Engineer: Which surface does this antibody Fv cover on its target, a nucleotidyltransferase from the Parcubacteria group?

Target: MGPDKNKDDTAYLRLMLDAFAKIRAFTEGMSYEDFSVDSKSQSAVIMQLEVVGELAKKVPDSIKISIDIPWKQMAGLRDVVAHDYFSIDLPTIWYTLKNNVPAAALRIKEYLE

Starting heavy and light chains: VH: QVQLQQSDAELVKPGASVKISCKASGYTDDDDFFHWAKQKPEQGLEWIGYINIDTGKAKYNEKFKGKATLTADKSSSTAYMQLNSLTSEDSAVYFCKRHKPHHWGQGTTLTVSS VL: DIQMTQSPASLSVSVGETVTITCRASENVKRSLAWYQQKQGKSPQLLVYAASYLADGVPSRFSGSGSGTQYSLKINSLQSEDFGSYYCQHKYNLPLTFGGGTRLEIK

The two are predicted to dock like this:
Amino acid sequence: MGPDKNKDDTAYLRLMLDAFAKIRAFTEGMSYEDFSVDSKSQSAVIMQLEVVGELAKKVPDSIKISIDIPWKQMAGLRDVVAHDYFSIDLPTIWYTLKNNVPAAALRIKEYLE
Amino acid sequence: QVQLQQSDAELVKPGASVKISCKASGYTDDDDFFHWAKQKPEQGLEWIGYINIDTGKAKYNEKFKGKATLTADKSSSTAYMQLNSLTSEDSAVYFCKRHKPHHWGQGTTLTVSS
Amino acid sequence: DIQMTQSPASLSVSVGETVTITCRASENVKRSLAWYQQKQGKSPQLLVYAASYLADGVPSRFSGSGSGTQYSLKINSLQSEDFGSYYCQHKYNLPLTFGGGTRLEIK
Repeated sequence: MGPDKNKDDTAYLRLMLDAFAKIRAFTEGMSYEDFSVDSKSQSAVIMQLEVVGELAKKVPDSIKISIDIPWKQMAGLRDVVAHDYFSIDLPTIWYTLKNNVPAAALRIKEYLE
Repeated sequence: QVQLQQSDAELVKPGASVKISCKASGYTDDDDFFHWAKQKPEQGLEWIGYINIDTGKAKYNEKFKGKATLTADKSSSTAYMQLNSLTSEDSAVYFCKRHKPHHWGQGTTLTVSS
Repeated sequence: DIQMTQSPASLSVSVGETVTITCRASENVKRSLAWYQQKQGKSPQLLVYAASYLADGVPSRFSGSGSGTQYSLKINSLQSEDFGSYYCQHKYNLPLTFGGGTRLEIK
């Protein structure tokens, strides 16, 4: 059963939404200042951004064409927010959480409905 | 800043083949897809297919399978469309476009004339 | 294949009027629908993506709406630069079919 099947093809989208929901839950009620000193929340968010990036790579081209989001940027999210295991760009992570994640989630939800 | 430059207009005889190019410049690589469309004045726009320039994989409108062949050269950011066994029905303006960000090439006029 | 039925085929209107162009899909296209403007002798330009999102630089007098099989493009307070042809296109599945177009002419 390949990724080109309609039912299997949308599974990656639902998993992306799950990861976005986790990110929202992990940062609920936080300010940037709260996030910037909470290494547990930072690690949890970075893990979910990597999951999103890997899922975005697996989405079939036909679905990428259907949903108007920046798929290449999504696939590279971890690289944008963490340059290696020892370098974390907290302001970029925060911007991503407040802007890019909600926008992508909305468009994916619209497609799945 | 961002441009899609297509090759020049072509005048060819029936039965010939033509290869139309589309070169992208100034892009920040948001999108690997080059799409192609045909426009005849009386019939509007028809989607021909797309190619993923990163993987080289193409998908076609069934109407154009056998007529069009899509290829790409990733290193030069150039997509190509070859049209085979040309007839007067192939006379049209052909556009390439990128999906994200959205830009259209200027069009390439193909005239198939005996 | 999903057919896109666009209406009207042509329309004569005056500057300052409000225009609505419709596009009906033979199947649900899940708001995966774009609107393009094409001026005579030029390439098409994106106006609206995902049914209702304006492309960068598009004036707010343009708006897109719809879901399922029914979609509309509205132009409020038409300006002289808005005359030309308009096309919808669905991007839900292959082939990515265009509507037949609407020619918008000055009265």

Analyst: It covers a helix-and-loop stretch from target D61 to K72, plus a neighbouring helix carrying R107 and Y111. Numbering is sequential along each chain. The structures and binding effects here are all computed, with nothing measured.

Engineer: Tell me plainly whether light K30L helps or harms binding.

Analyst: It is predicted to harm it. The lysine only grazes target E110, Y111 and E113, and so does the leucine. Contacts don't explain the loss, though a positive charge may suit the nearby glutamates. We keep the starting sequence as the working design.

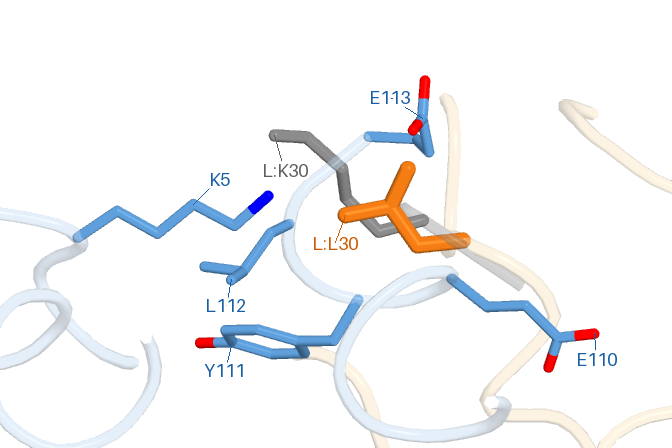
Light K30L near target E110, Y111 and E113, with the old side chain gray, the new one orange and target residues blue. Each close-up shows one of several predicted models, with close polar atoms joined by dashes; the text follows the consensus of the predictions, so the two can differ.

Engineer: Which direction does affinity move with heavy F33I + light R31K?

Analyst: Predicted affinity stays about level. The smaller isoleucine keeps target D61 and I65 but loses K64, while light K31 forms a salt bridge with target E110, which the arginine only brushed. Contacts around target D68 also reshuffle. Gains may offset losses, and neither change is kept.

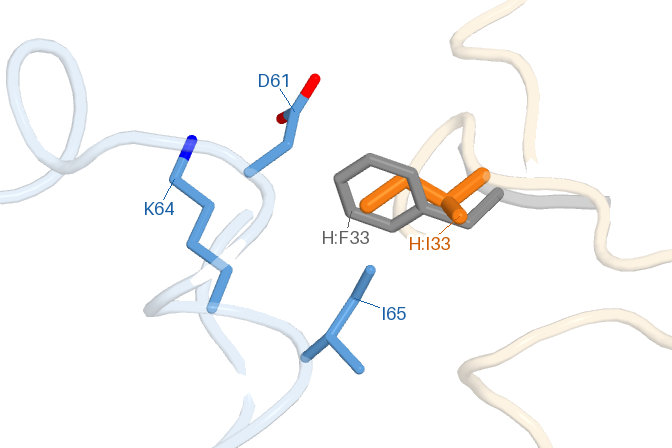
Heavy F33I beside target D61, K64 and I65.

Engineer: What is the expected outcome of light K30Y + L96K?

Analyst: Probably much weaker binding, so both are dropped. The complex has no reliable predicted arrangement. Light L96 originally rests against target I65, and a charge on that hydrophobic spot could be costly, but this step cannot separate the changes.

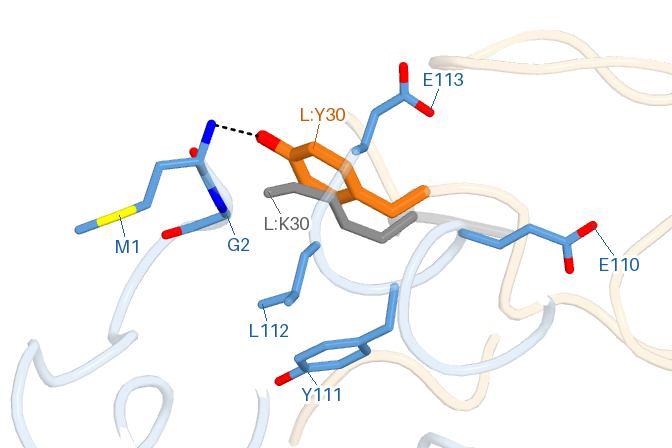
Light K30Y with target E110, Y111 and E113.

Engineer: Explain what heavy Y50K does to binding.

Analyst: It severely impairs predicted binding and is discarded. The tyrosine lies against target I65, whereas the lysine variant cannot be placed with confidence. I infer that this nonpolar contact tolerates a charge poorly.

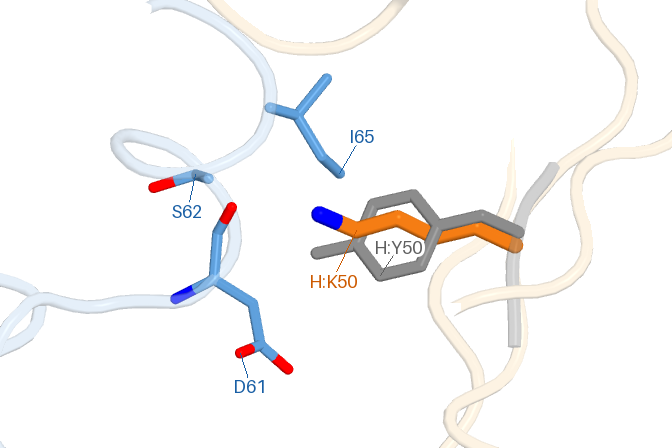
Heavy Y50K laid onto the earlier design's pose, near target D61, S62 and I65.

Engineer: Tell me what heavy D31E + light K91N does to affinity.

Analyst: It leaves modelled affinity about the same. Heavy D31 hardly reaches target K72; the longer glutamate pairs with target K64 but also approaches the like charge of D61. Light N91 gives up the lysine's salt bridge with target D68, keeps the backbone bond to S66 and adds a hydrogen bond to the I65 backbone. Heavy K100 picks up a bridge to target D68, perhaps compensating. Neither change is adopted.

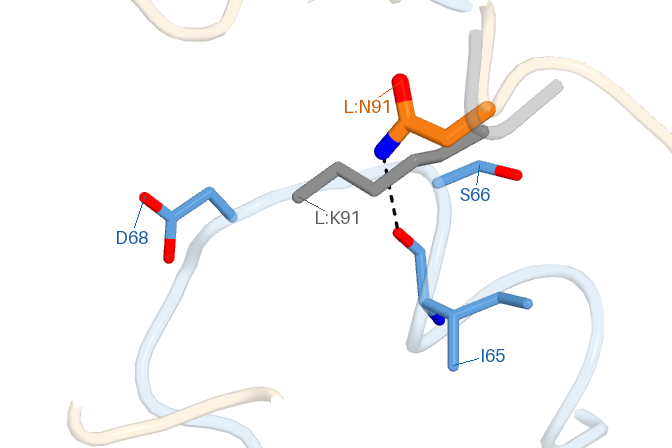
Light K91N among target I65, S66 and D68.

Engineer: Would heavy Y50M + H102R be a stronger or weaker candidate?

Analyst: Neither; the predictions make it roughly equivalent. Methionine covers target I65 as tyrosine did, suggesting another sizeable nonpolar side chain can serve. Heavy position 102 has no consistent target contact with either residue. Heavy D30 gains backbone bonds to target W71 and K72, while light K91 loses its salt bridge. The working design stands.

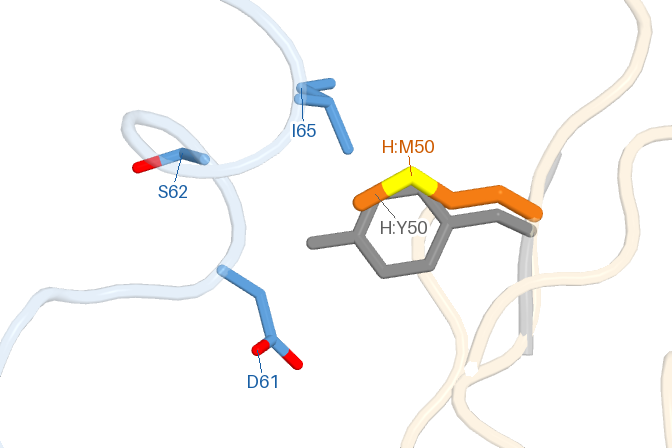
Heavy Y50M beside target D61, S62 and I65.

Engineer: Does heavy Y50H + N52Y help or harm?

Analyst: It harms predicted binding badly. Heavy Y50 covers target I65 and heavy N52 hydrogen-bonds to target D61, but replacing both leaves no trustworthy structure to inspect. Either change could be responsible, and both are set aside.

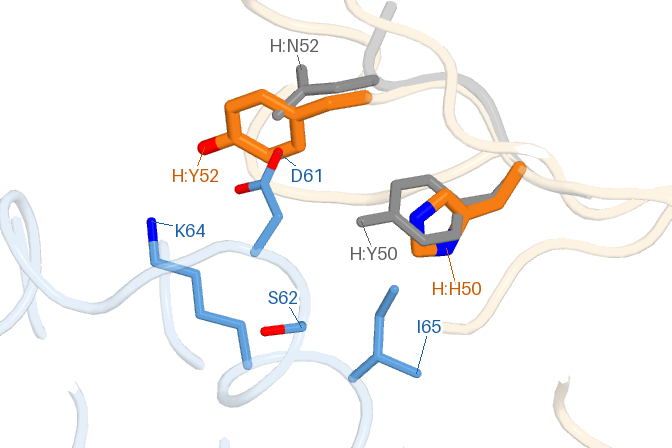
Heavy Y50H + N52Y laid onto the earlier design's pose, near target D61, S62, K64 and I65.

Engineer: Where does affinity go with light K30Y alone?

Analyst: Downward, in the prediction, so it is not kept. Tyrosine settles against target E113, which lysine only skimmed, but removes the positive charge, as leucine did. Heavy H99 also loses its hydrogen bond to target D68. The drop is smaller than with light K30Y + L96K, suggesting L96K added to that damage.

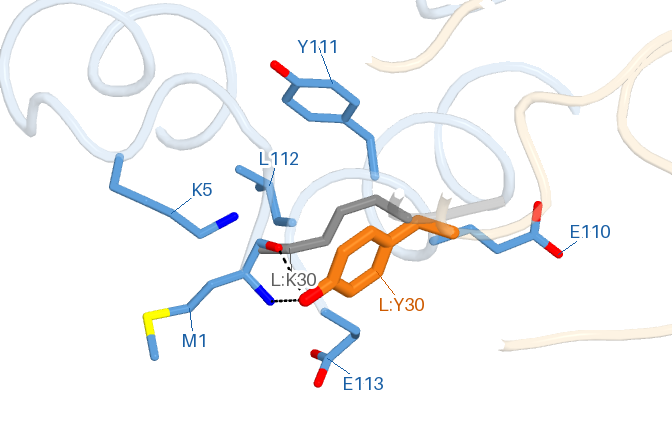
Light K30Y near target E110, Y111 and E113.

Engineer: What should I expect from heavy K100F?

Analyst: Probably improved binding. The lysine in this CDR-H3 position makes only glancing contact with target D68 and I69, while phenylalanine lies against D68, I69 and P70. A flat, nonpolar ring plausibly covers that loop better than a flexible, charged chain. Heavy H99 also trades its bond to target D68 for one to the K64 backbone. The working design now includes heavy K100F.

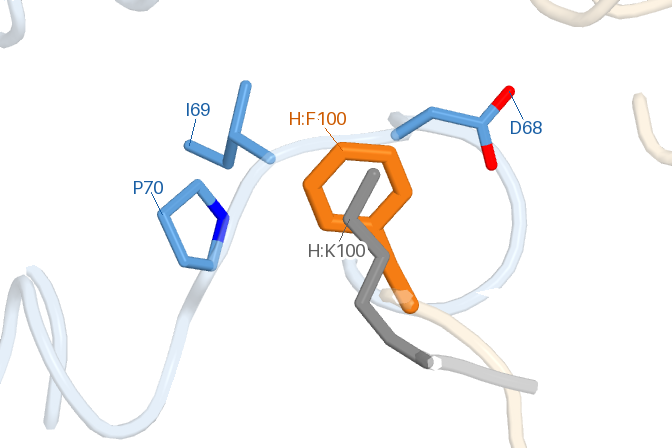
Heavy K100F beside target D68, I69 and P70.

Engineer: How does heavy H99N + light K30R affect binding?

Analyst: It enhances predicted binding, and both changes enter the working design. Asparagine keeps the histidine's contact with target I65 but loses its hydrogen bonds to the K64 and I67 backbone. Light R30 preserves the positive charge and only brushes target E110 and Y111, while light Y92 gains contact with target K5. These contacts don't clearly explain the gain, and neither change can be credited alone.

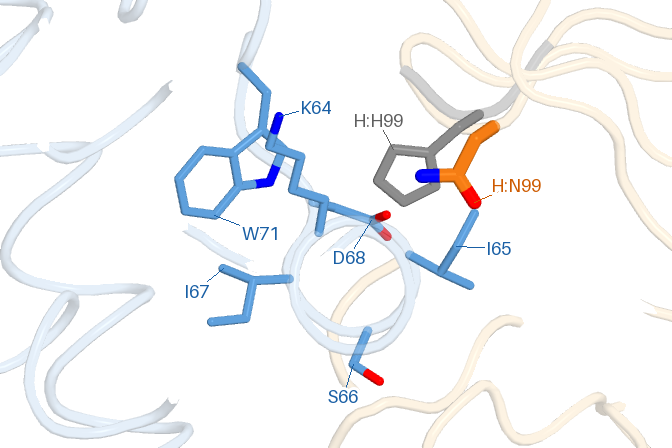
Heavy H99N with target K64, I65, I67 and D68.

Engineer: What does light Y49R do to affinity?

Analyst: It lowers the computed affinity. This framework tyrosine spans target D68 and R107, hydrogen-bonding to the latter. Arginine makes a salt bridge with D68 but loses R107, and heavy H102 loses its own bond to target D68. A neutral ring seems better suited to sitting between opposite charges, so the tyrosine stays.

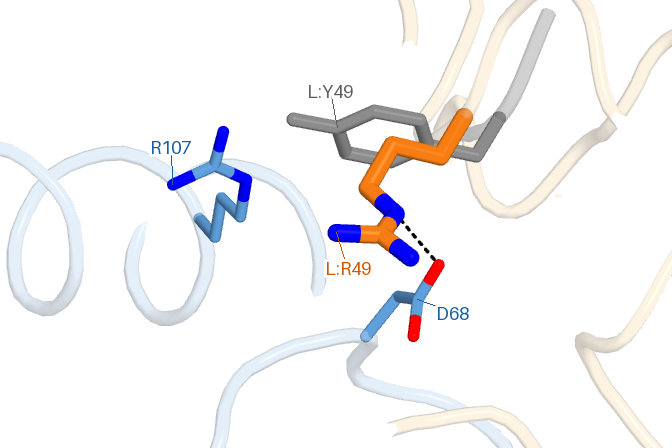
Light Y49R with target D68 and R107.

Engineer: Is heavy D32K a stronger or weaker candidate?

Analyst: Much weaker, the predictions say. The aspartate forms a salt bridge with target K72. Lysine still touches K72 but sets positive against positive, and turning attraction into repulsion is the likely cause. We retain the aspartate.

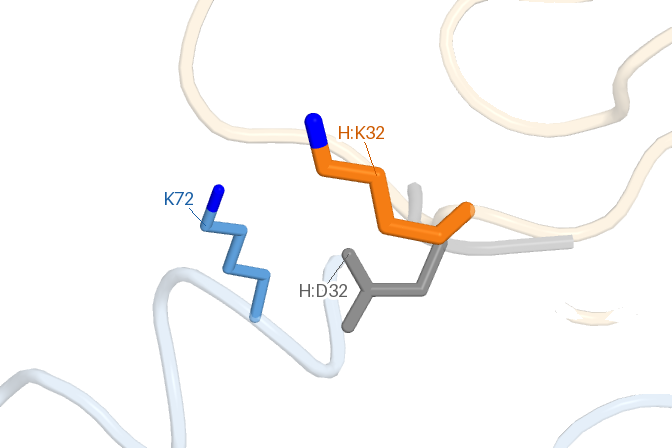
Heavy D32K beside target K72.

Engineer: Is light R31K + Y53T a help or a harm?

Analyst: Neither, really, as modelled. Light K31 makes closer contact with target E110 than the arginine did. Threonine gives up the tyrosine's contacts with target L106 and E110 but hydrogen-bonds to R107, which light A50 now touches too. Heavy D29 gains a salt bridge with target K72. The exchanges may balance, and the working design is unchanged.

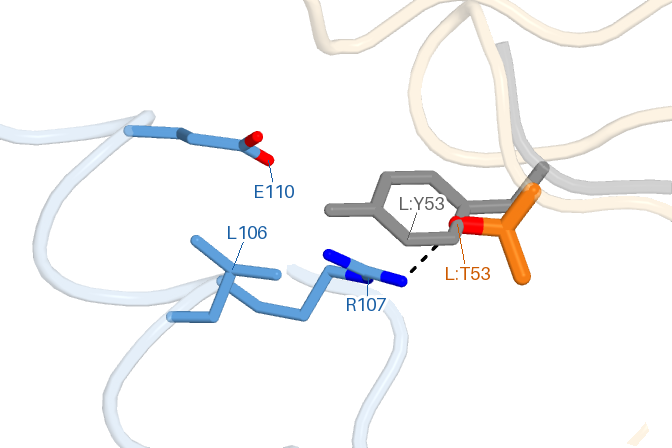
Light Y53T near target L106, R107 and E110.

Engineer: Which way does affinity move with heavy Y50S + light S32L?

Analyst: It is predicted to fall. The small serine at heavy 50 still touches target I65, though presumably covers less of it. Leucine at light 32 reaches target Y111 but has no hydroxyl to keep the hydrogen bond to the S66 backbone. Heavy D32 also loses its bridge to target K72. The blame cannot be divided, and neither change goes forward.

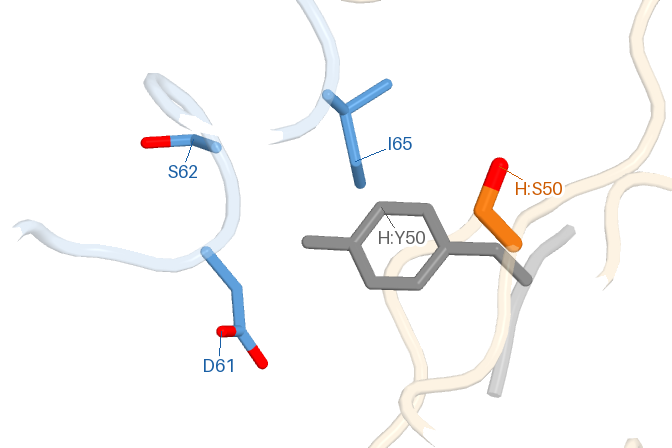
Heavy Y50S with target D61, S62 and I65.

Engineer: What is the likely result of heavy N52Y alone?

Analyst: Probably diminished binding, by the prediction. Asparagine hydrogen-bonds to target D61, while the bulkier tyrosine finds no lasting contact. Contacts in CDR-H1 also shift, with heavy D31 replacing D32 as the partner of target K72. A compact polar residue appears to fit better, so asparagine remains.

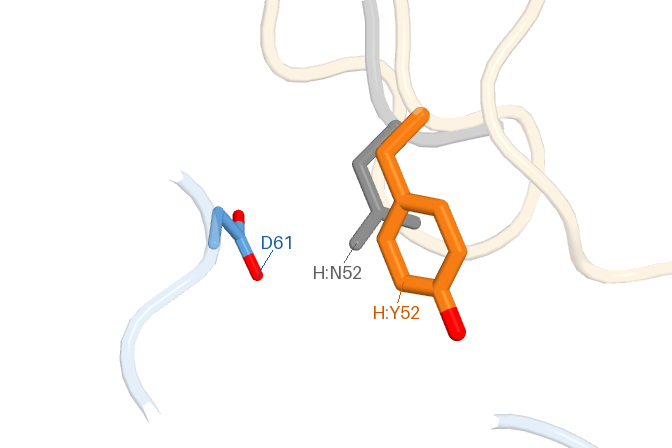
Heavy N52Y near target D61.

Engineer: Explain the effect of heavy F33V.

Analyst: It impairs modelled binding and is not adopted. Phenylalanine spans target D61, K64 and I65, but valine reaches only D61. Isoleucine still reached I65 in the earlier, roughly neutral pair, so valine may simply be too short.

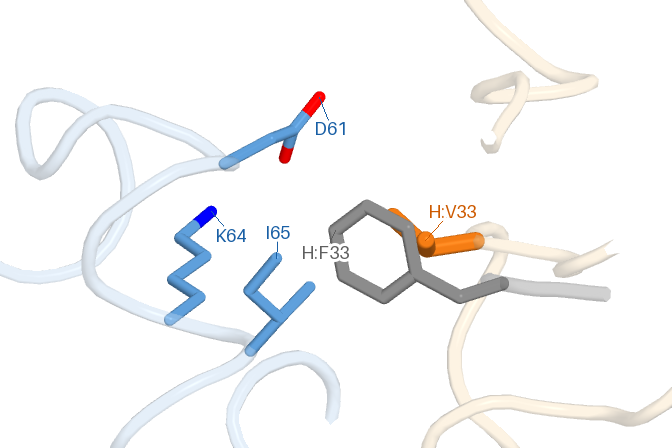
Heavy F33V with target D61, K64 and I65.

Engineer: Which design comes out best overall?

Analyst: The one carrying heavy H99N + K100F and light K30R. It is predicted to bind far better than the start, with a confidently modelled interface.

Its sequence: VH: QVQLQQSDAELVKPGASVKISCKASGYTDDDDFFHWAKQKPEQGLEWIGYINIDTGKAKYNEKFKGKATLTADKSSSTAYMQLNSLTSEDSAVYFCKRNFPHHWGQGTTLTVSS VL: DIQMTQSPASLSVSVGETVTITCRASENVRRSLAWYQQKQGKSPQLLVYAASYLADGVPSRFSGSGSGTQYSLKINSLQSEDFGSYYCQHKYNLPLTFGGGTRLEIK

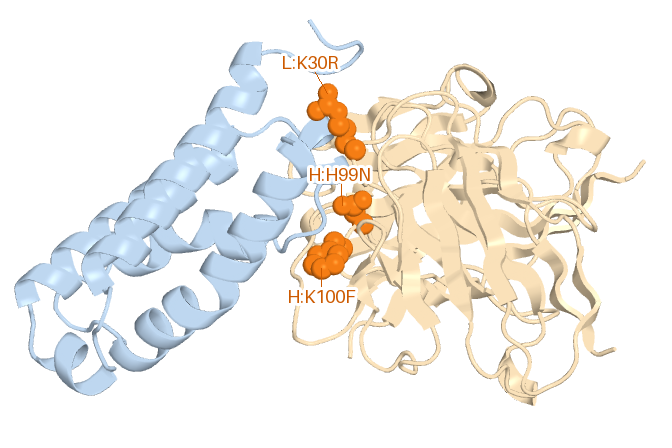
The whole final complex, with the target pale blue, the binder pale orange and side chains that differ from the start as orange spheres.

Engineer: So what does this target want from a binder?

Analyst: The predictions favor nonpolar cover for target I65, with large side chains at heavy 33 and 50 and leucine retained at light 96, plus phenylalanine at heavy 100 over the target's D68 to P70 loop. Around that, they favor an acid at heavy 32 facing target K72, asparagine at heavy 52 for target D61, and tyrosine at light 49 spanning target D68 and R107. The best design also keeps light S32, K91 and Y92 bonded to target S66, and pairs heavy N99 with a positive residue at light 30.

They disfavor lysine against target I65, a positive charge facing target K72, shrinking heavy 33 to valine, tyrosine at heavy 52, and leucine or tyrosine at light 30. A new salt bridge alone does not ensure better predicted binding when it displaces other contacts.